Client: Which surface does this minibinder cover? The target is a DUF4116 domain-containing protein from Clostridiaceae, possibly just one domain of it.

Target sequence: MDEFDVDQADNKEYVLNMIKKDGKLLDFASARLQDDEEVVMEAVKQNPISLEFASKRLKNNEKIVMESVSRVGWTACYASEKLRANREIMLSGLKIDGQILYYASKEIRDDKEAVLSAVTNKGLILKYASNRLRQDKEIVLAAIKQDKRAKEYIASEELKKDEDVQAILNPPQES

Starting binder: MLKSLREVTGLSEKTSKEILEIVEKVIEEGGGKSPDDLFDEAKKQVEEKFGSDDEDIKIIFLAFFKKIAYEKFNQ

Consultant: It covers a largely helical face bearing the aromatic residues W74, Y78, Y102 and Y103 and charges such as E52 and D97. The binder meets it with helices 1, 3 and 4. All structures and effects here come from computation, with nothing measured experimentally. Each candidate is compared with the reference, the best design so far.

Client: What do the binder substitutions L5Y and K43Q do?

Consultant: They are expected to leave affinity about the same. In helix 1, Y5 keeps leucine's contact with target Y78 and adds a hydrogen bond. In helix 3, Q43 hydrogen-bonds to target Y128 and removes a like charge near K127, but gives up lysine's packing against Y102 and Y128. Gains and losses may cancel.

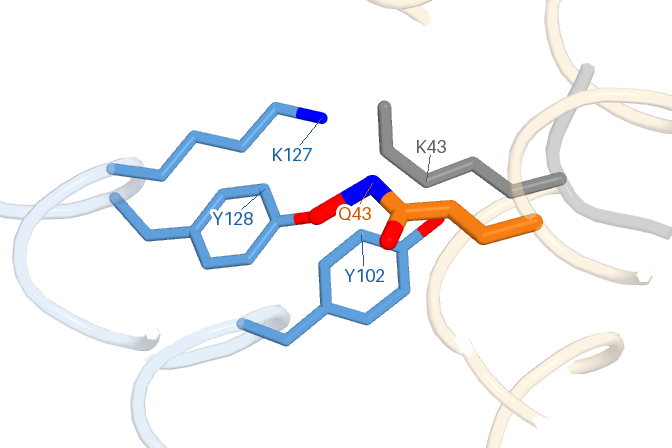
K43Q near target Y102, K127 and Y128, with the old side chain gray, the new one orange and target residues blue. Here and below, any dashes link polar atoms that lie close in one sampled model; a bond that most other predictions lack is treated as absent in the text.

Client: And L5F with Y70F?

Consultant: Predicted affinity holds steady. F5 reaches target C77 as well as Y78, F70 in helix 4 still rests against target I49, and binder E47 gains a hydrogen bond to target Y102. Extra contacts need not bring an advantage.

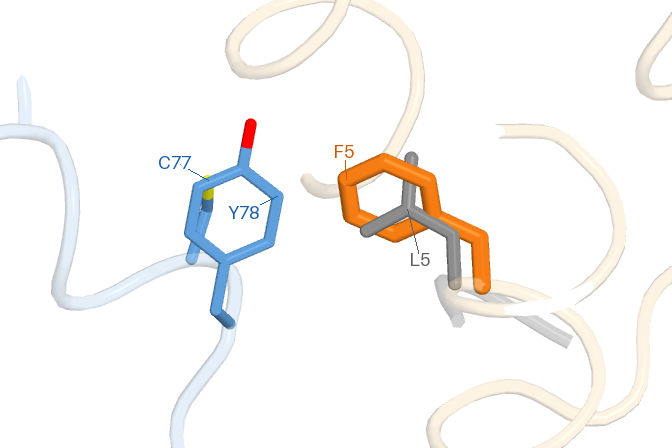
L5F beside target C77 and Y78.

Client: What about K67R?

Consultant: No real change in affinity is expected. Arginine preserves the positive charge and the salt bridge from helix 4 to target E52, and also touches W74.

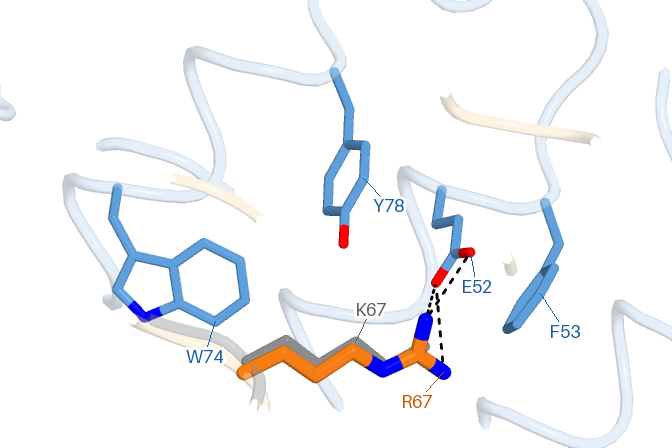
K67R among target E52, F53, W74 and Y78.

Client: How do E47R and I59H fare?

Consultant: They are expected to reduce affinity sharply. E47 in helix 3 only grazes target Y102, whereas I59 in helix 4 nestles against target C77, R84 and Y103. Polar histidine may suit that niche poorly, but the candidate cannot be placed reliably, and either substitution could be responsible.

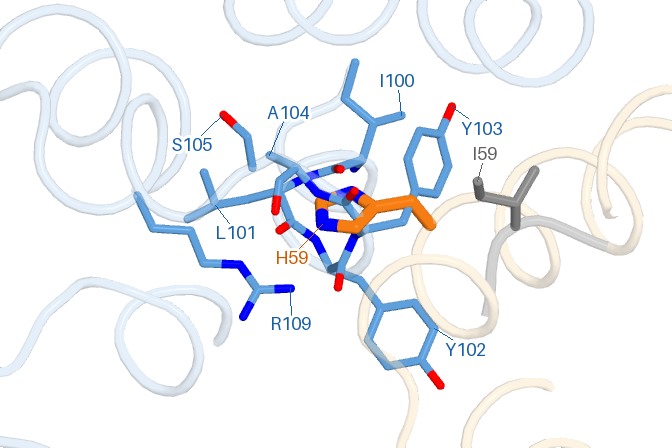
I59H, overlaid on the reference pose, near target Y102, Y103 and R109.

Client: And A63L with K66Q?

Consultant: This pair is expected to reduce affinity. In the reference's helix 4, A63 sits against target C77, while K66 lies along target W74, forms a salt bridge with D97 and hydrogen-bonds to Q99. The candidate's placement is uncertain; crowding by leucine and loss of the charge are both plausible causes.

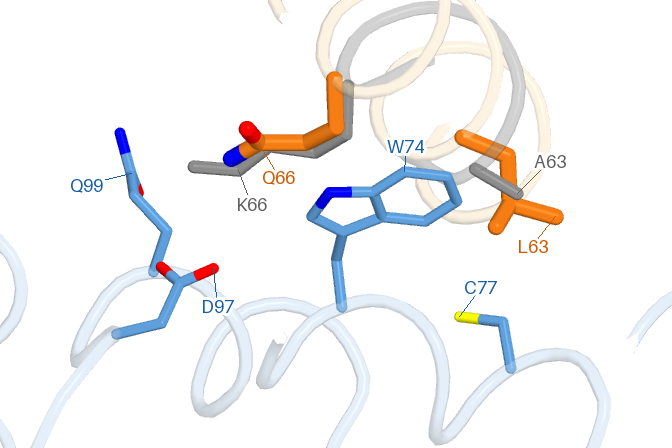
A63L and K66Q with target W74, C77, D97 and Q99.

Client: What comes of L5M with E47D?

Consultant: They are expected to enhance affinity, and this candidate becomes the reference. Flexible M5 keeps the contact with target Y78, the shorter D47 still only skims target Y102, and binder S4 gains a hydrogen bond to target E52. A subtly better fit is possible, though neither substitution can be credited alone.

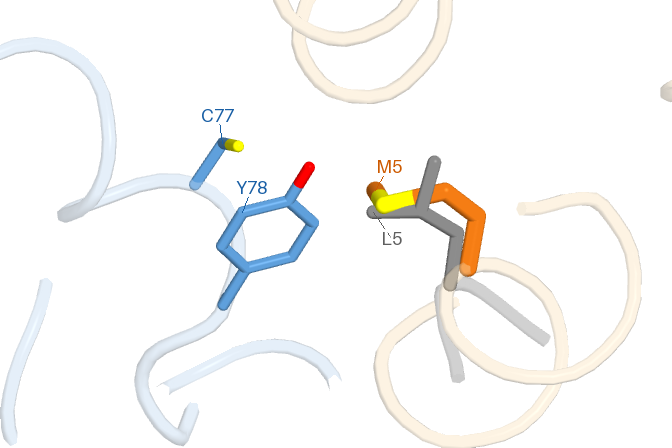
L5M beside target C77 and Y78.

Client: What about L62V with K67S?

Consultant: Affinity is predicted to stay level, so neither is kept. In helix 4, V62 retains target Y102 and Y103 but loses leucine's contacts with Q99 and I100. S67 gives up the salt bridge to target E52.

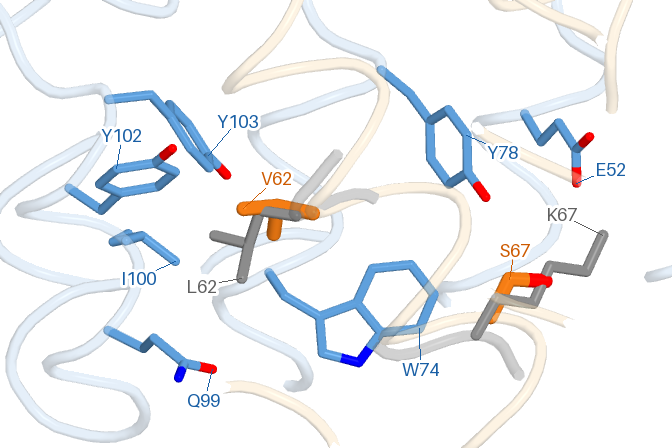
L62V and K67S with target E52, Q99, I100, Y102 and Y103.

Client: How do F39Y and K58R fare?

Consultant: They are expected to reduce affinity greatly. In the reference, F39 in helix 3 leans on target Q99, and K58 in helix 4 lies against target Y102, near positive R109. Both replacements are larger and may not fit, but without a dependable placement the cause stays open.

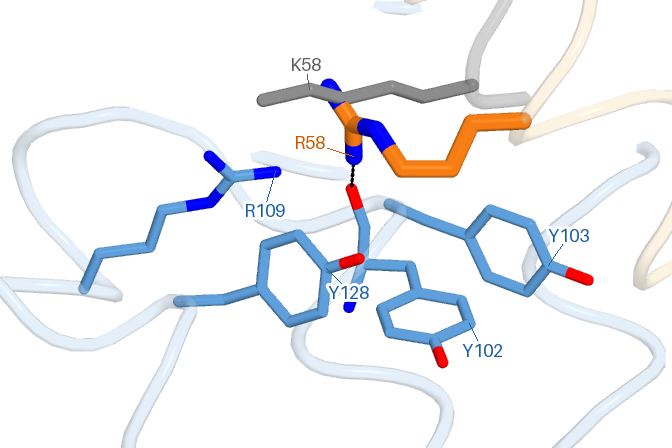
K58R near target Y102, Y103, R109 and Y128.

Client: And S4D?

Consultant: It is expected to reduce affinity. Serine in helix 1 hydrogen-bonds to target E52. Aspartate loses that bond and puts a negative charge beside the glutamate, which probably repels it. Binder Y70 gains a contact with target W74, which evidently does not compensate.

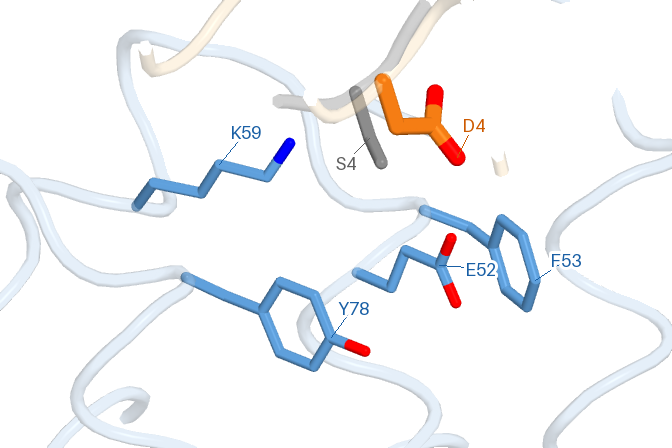
S4D near target E52, F53, K59 and Y78.

Client: What do E7D and I59V do?

Consultant: Together they are expected to enhance affinity, and both enter the reference. D7 in helix 1 keeps the salt bridge to target K59 and adds contact with K56. V59 meets target C77, R84 and Y103 as isoleucine does, while binder V8 gains contact with target A79 and a backbone hydrogen bond to R84. Shorter side chains may let the helices settle closer.

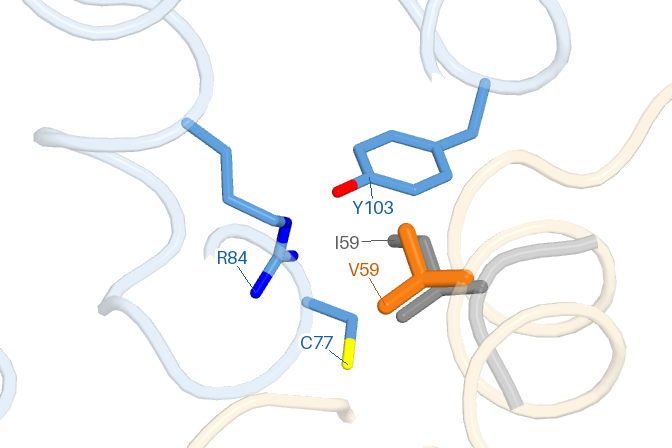
I59V among target C77, R84 and Y103.

Client: And D40F?

Consultant: This substitution is expected to reduce affinity. D40 in helix 3 has no consistent partner, whereas F40 reaches target L124 and Y128. Those contacts do not explain the loss; perhaps the negative charge is useful here.

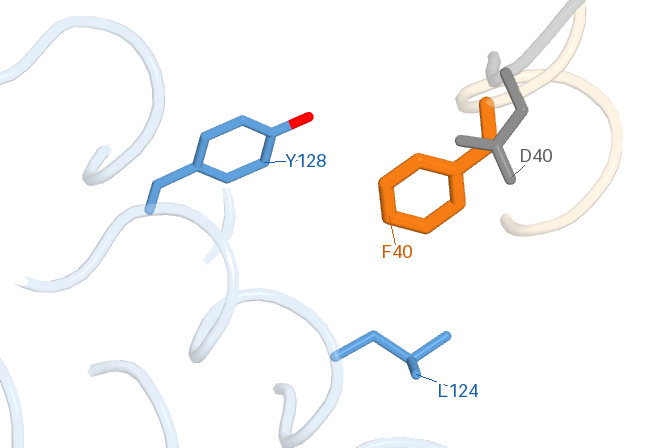
D40F beside target L124 and Y128.

Client: How about K43V with F61A?

Consultant: The pair is expected to enhance affinity and is carried forward. V43 keeps target Y102, releases Y128 and removes the positive charge near K127. A61 in helix 4 gives up most of phenylalanine's contact with Y102. Binder D36 trades its salt bridge with target K122 for a hydrogen bond to Q99, and binder D37 pairs with target R149. Less repulsion, less bulk or both may help.

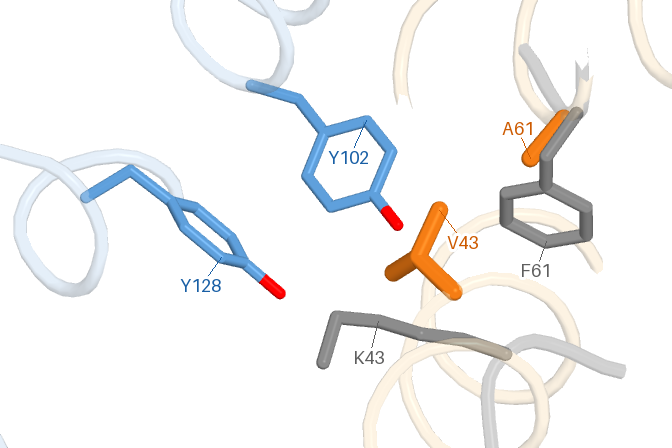
K43V and F61A beside target Y102 and Y128.

Client: What does L62V do alone?

Consultant: Here it is expected to enhance affinity, giving a new reference. Valine again keeps target Y102 and Y103 while losing Q99 and I100, and binder F39 and D47 also shed contacts, so the contacts offer no clear explanation. In the earlier candidate, K67S or the different surrounding residues may mask a benefit.

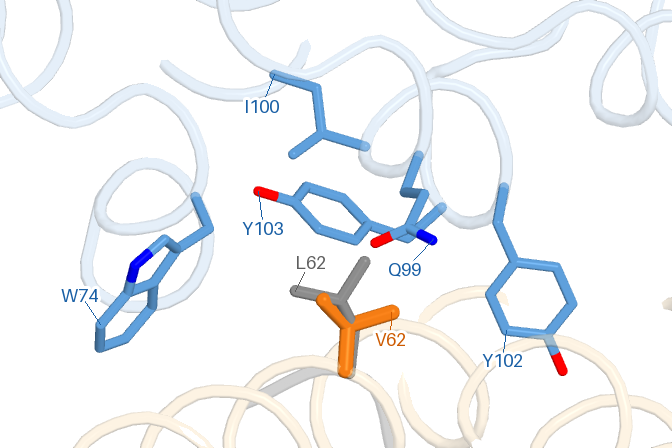
L62V among target W74, Q99, I100, Y102 and Y103.

Client: And V8Y with V62R?

Consultant: They are expected to reduce affinity severely. In the reference, V8 in helix 1 sits against target A79, and V62 against target Y102 and Y103. Either a bulky ring or a long charged chain could disrupt that fit, though no trustworthy arrangement emerges to show which.

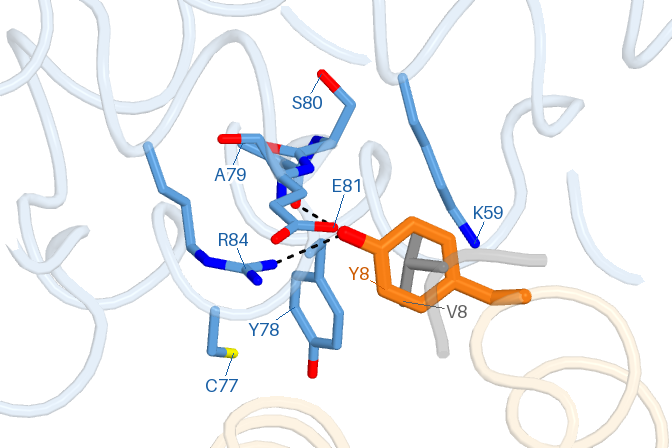
V8Y near target Y78, A79, S80 and R84.

Client: What about D53E with Y70H?

Consultant: Expected affinity is essentially unchanged, and the reference stands. Binder position 53, in a loop, has no lasting target contact with either acid. H70 still offers a ring to target I49, which may be enough.

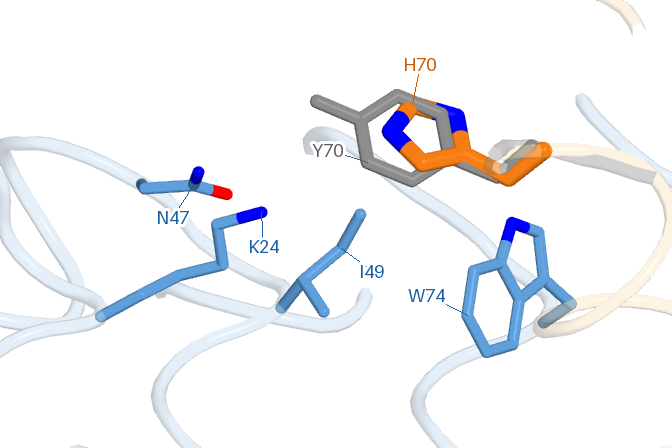
Y70H near target K24, N47, I49 and W74.

Client: And D53E with K67S?

Consultant: This candidate is predicted to bind about as well as the reference, and is not adopted. E53 again finds no partner, while S67 loses the salt bridge to target E52 and only brushes W74 and Y78. That bridge appears dispensable.

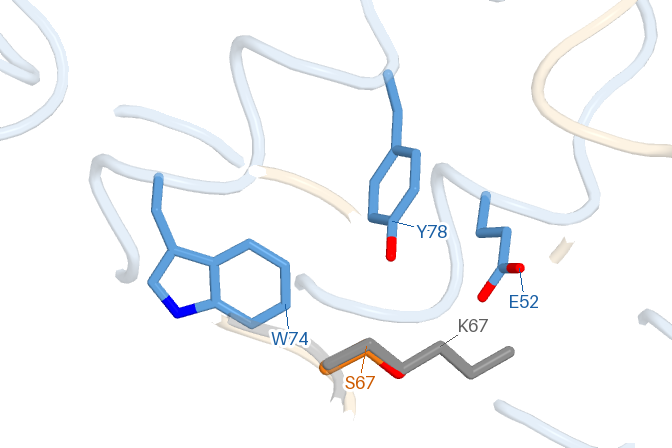
K67S near target E52, W74 and Y78.

Client: How do A61V and Y70G fare?

Consultant: They are expected to reduce affinity. V61 gains contact with target Y102, but G70 loses target I49, and hydrogen bonds from binder S4 and D36 disappear. Glycine removes the ring and may loosen helix 4, although added bulk at 61 could also contribute.

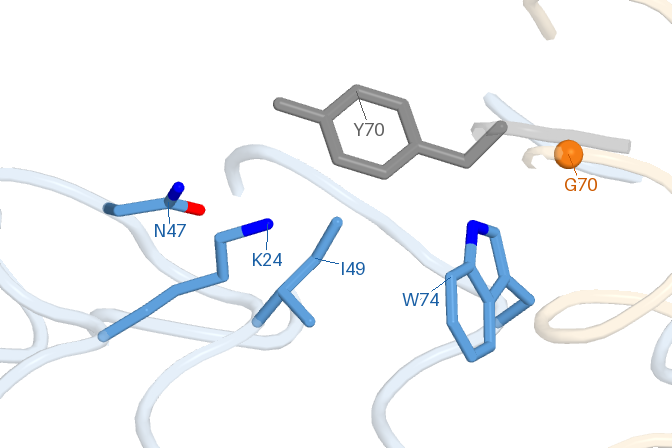
Y70G near target K24, N47, I49 and W74.

Client: Which design comes out best?

Consultant: The one carrying L5M, E7D, K43V, E47D, I59V, F61A and L62V. Together these are expected to enhance affinity greatly over the start.

Final binder: MLKSMRDVTGLSEKTSKEILEIVEKVIEEGGGKSPDDLFDEAVKQVDEKFGSDDEDIKVIAVAFFKKIAYEKFNQ

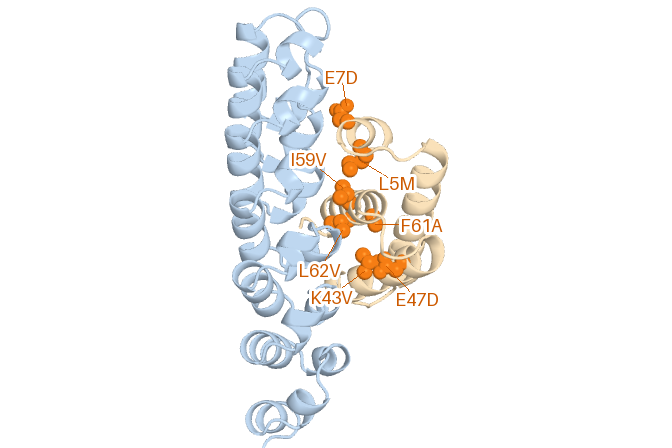
The final complex, with the target pale blue, the binder pale orange and side chains that differ from the start as orange spheres.

Client: So what does this target want from a binder?

Consultant: The predictions favor compact hydrophobic side chains at binder positions 43, 59 and 62, against target C77, Y102 and Y103, with alanine at 61 and 63. Around them, the favored design sets M5 against target Y78, V8 against A79, F39 against Q99 and a ring at 70 against I49. Its polar contacts include neutral S4 with target E52, acidic D7 and D37 with K59 and R149, and positive K66 with D97. Binder position 67 is tolerant.

The predictions disfavor aspartate at 4 and phenylalanine at 40. With less certainty, because the substitutions come in pairs, they also argue against larger residues at 8, 39, 58 and 63, arginine at 47 or 62, histidine at 59, losing the charge at 66, and glycine at 70.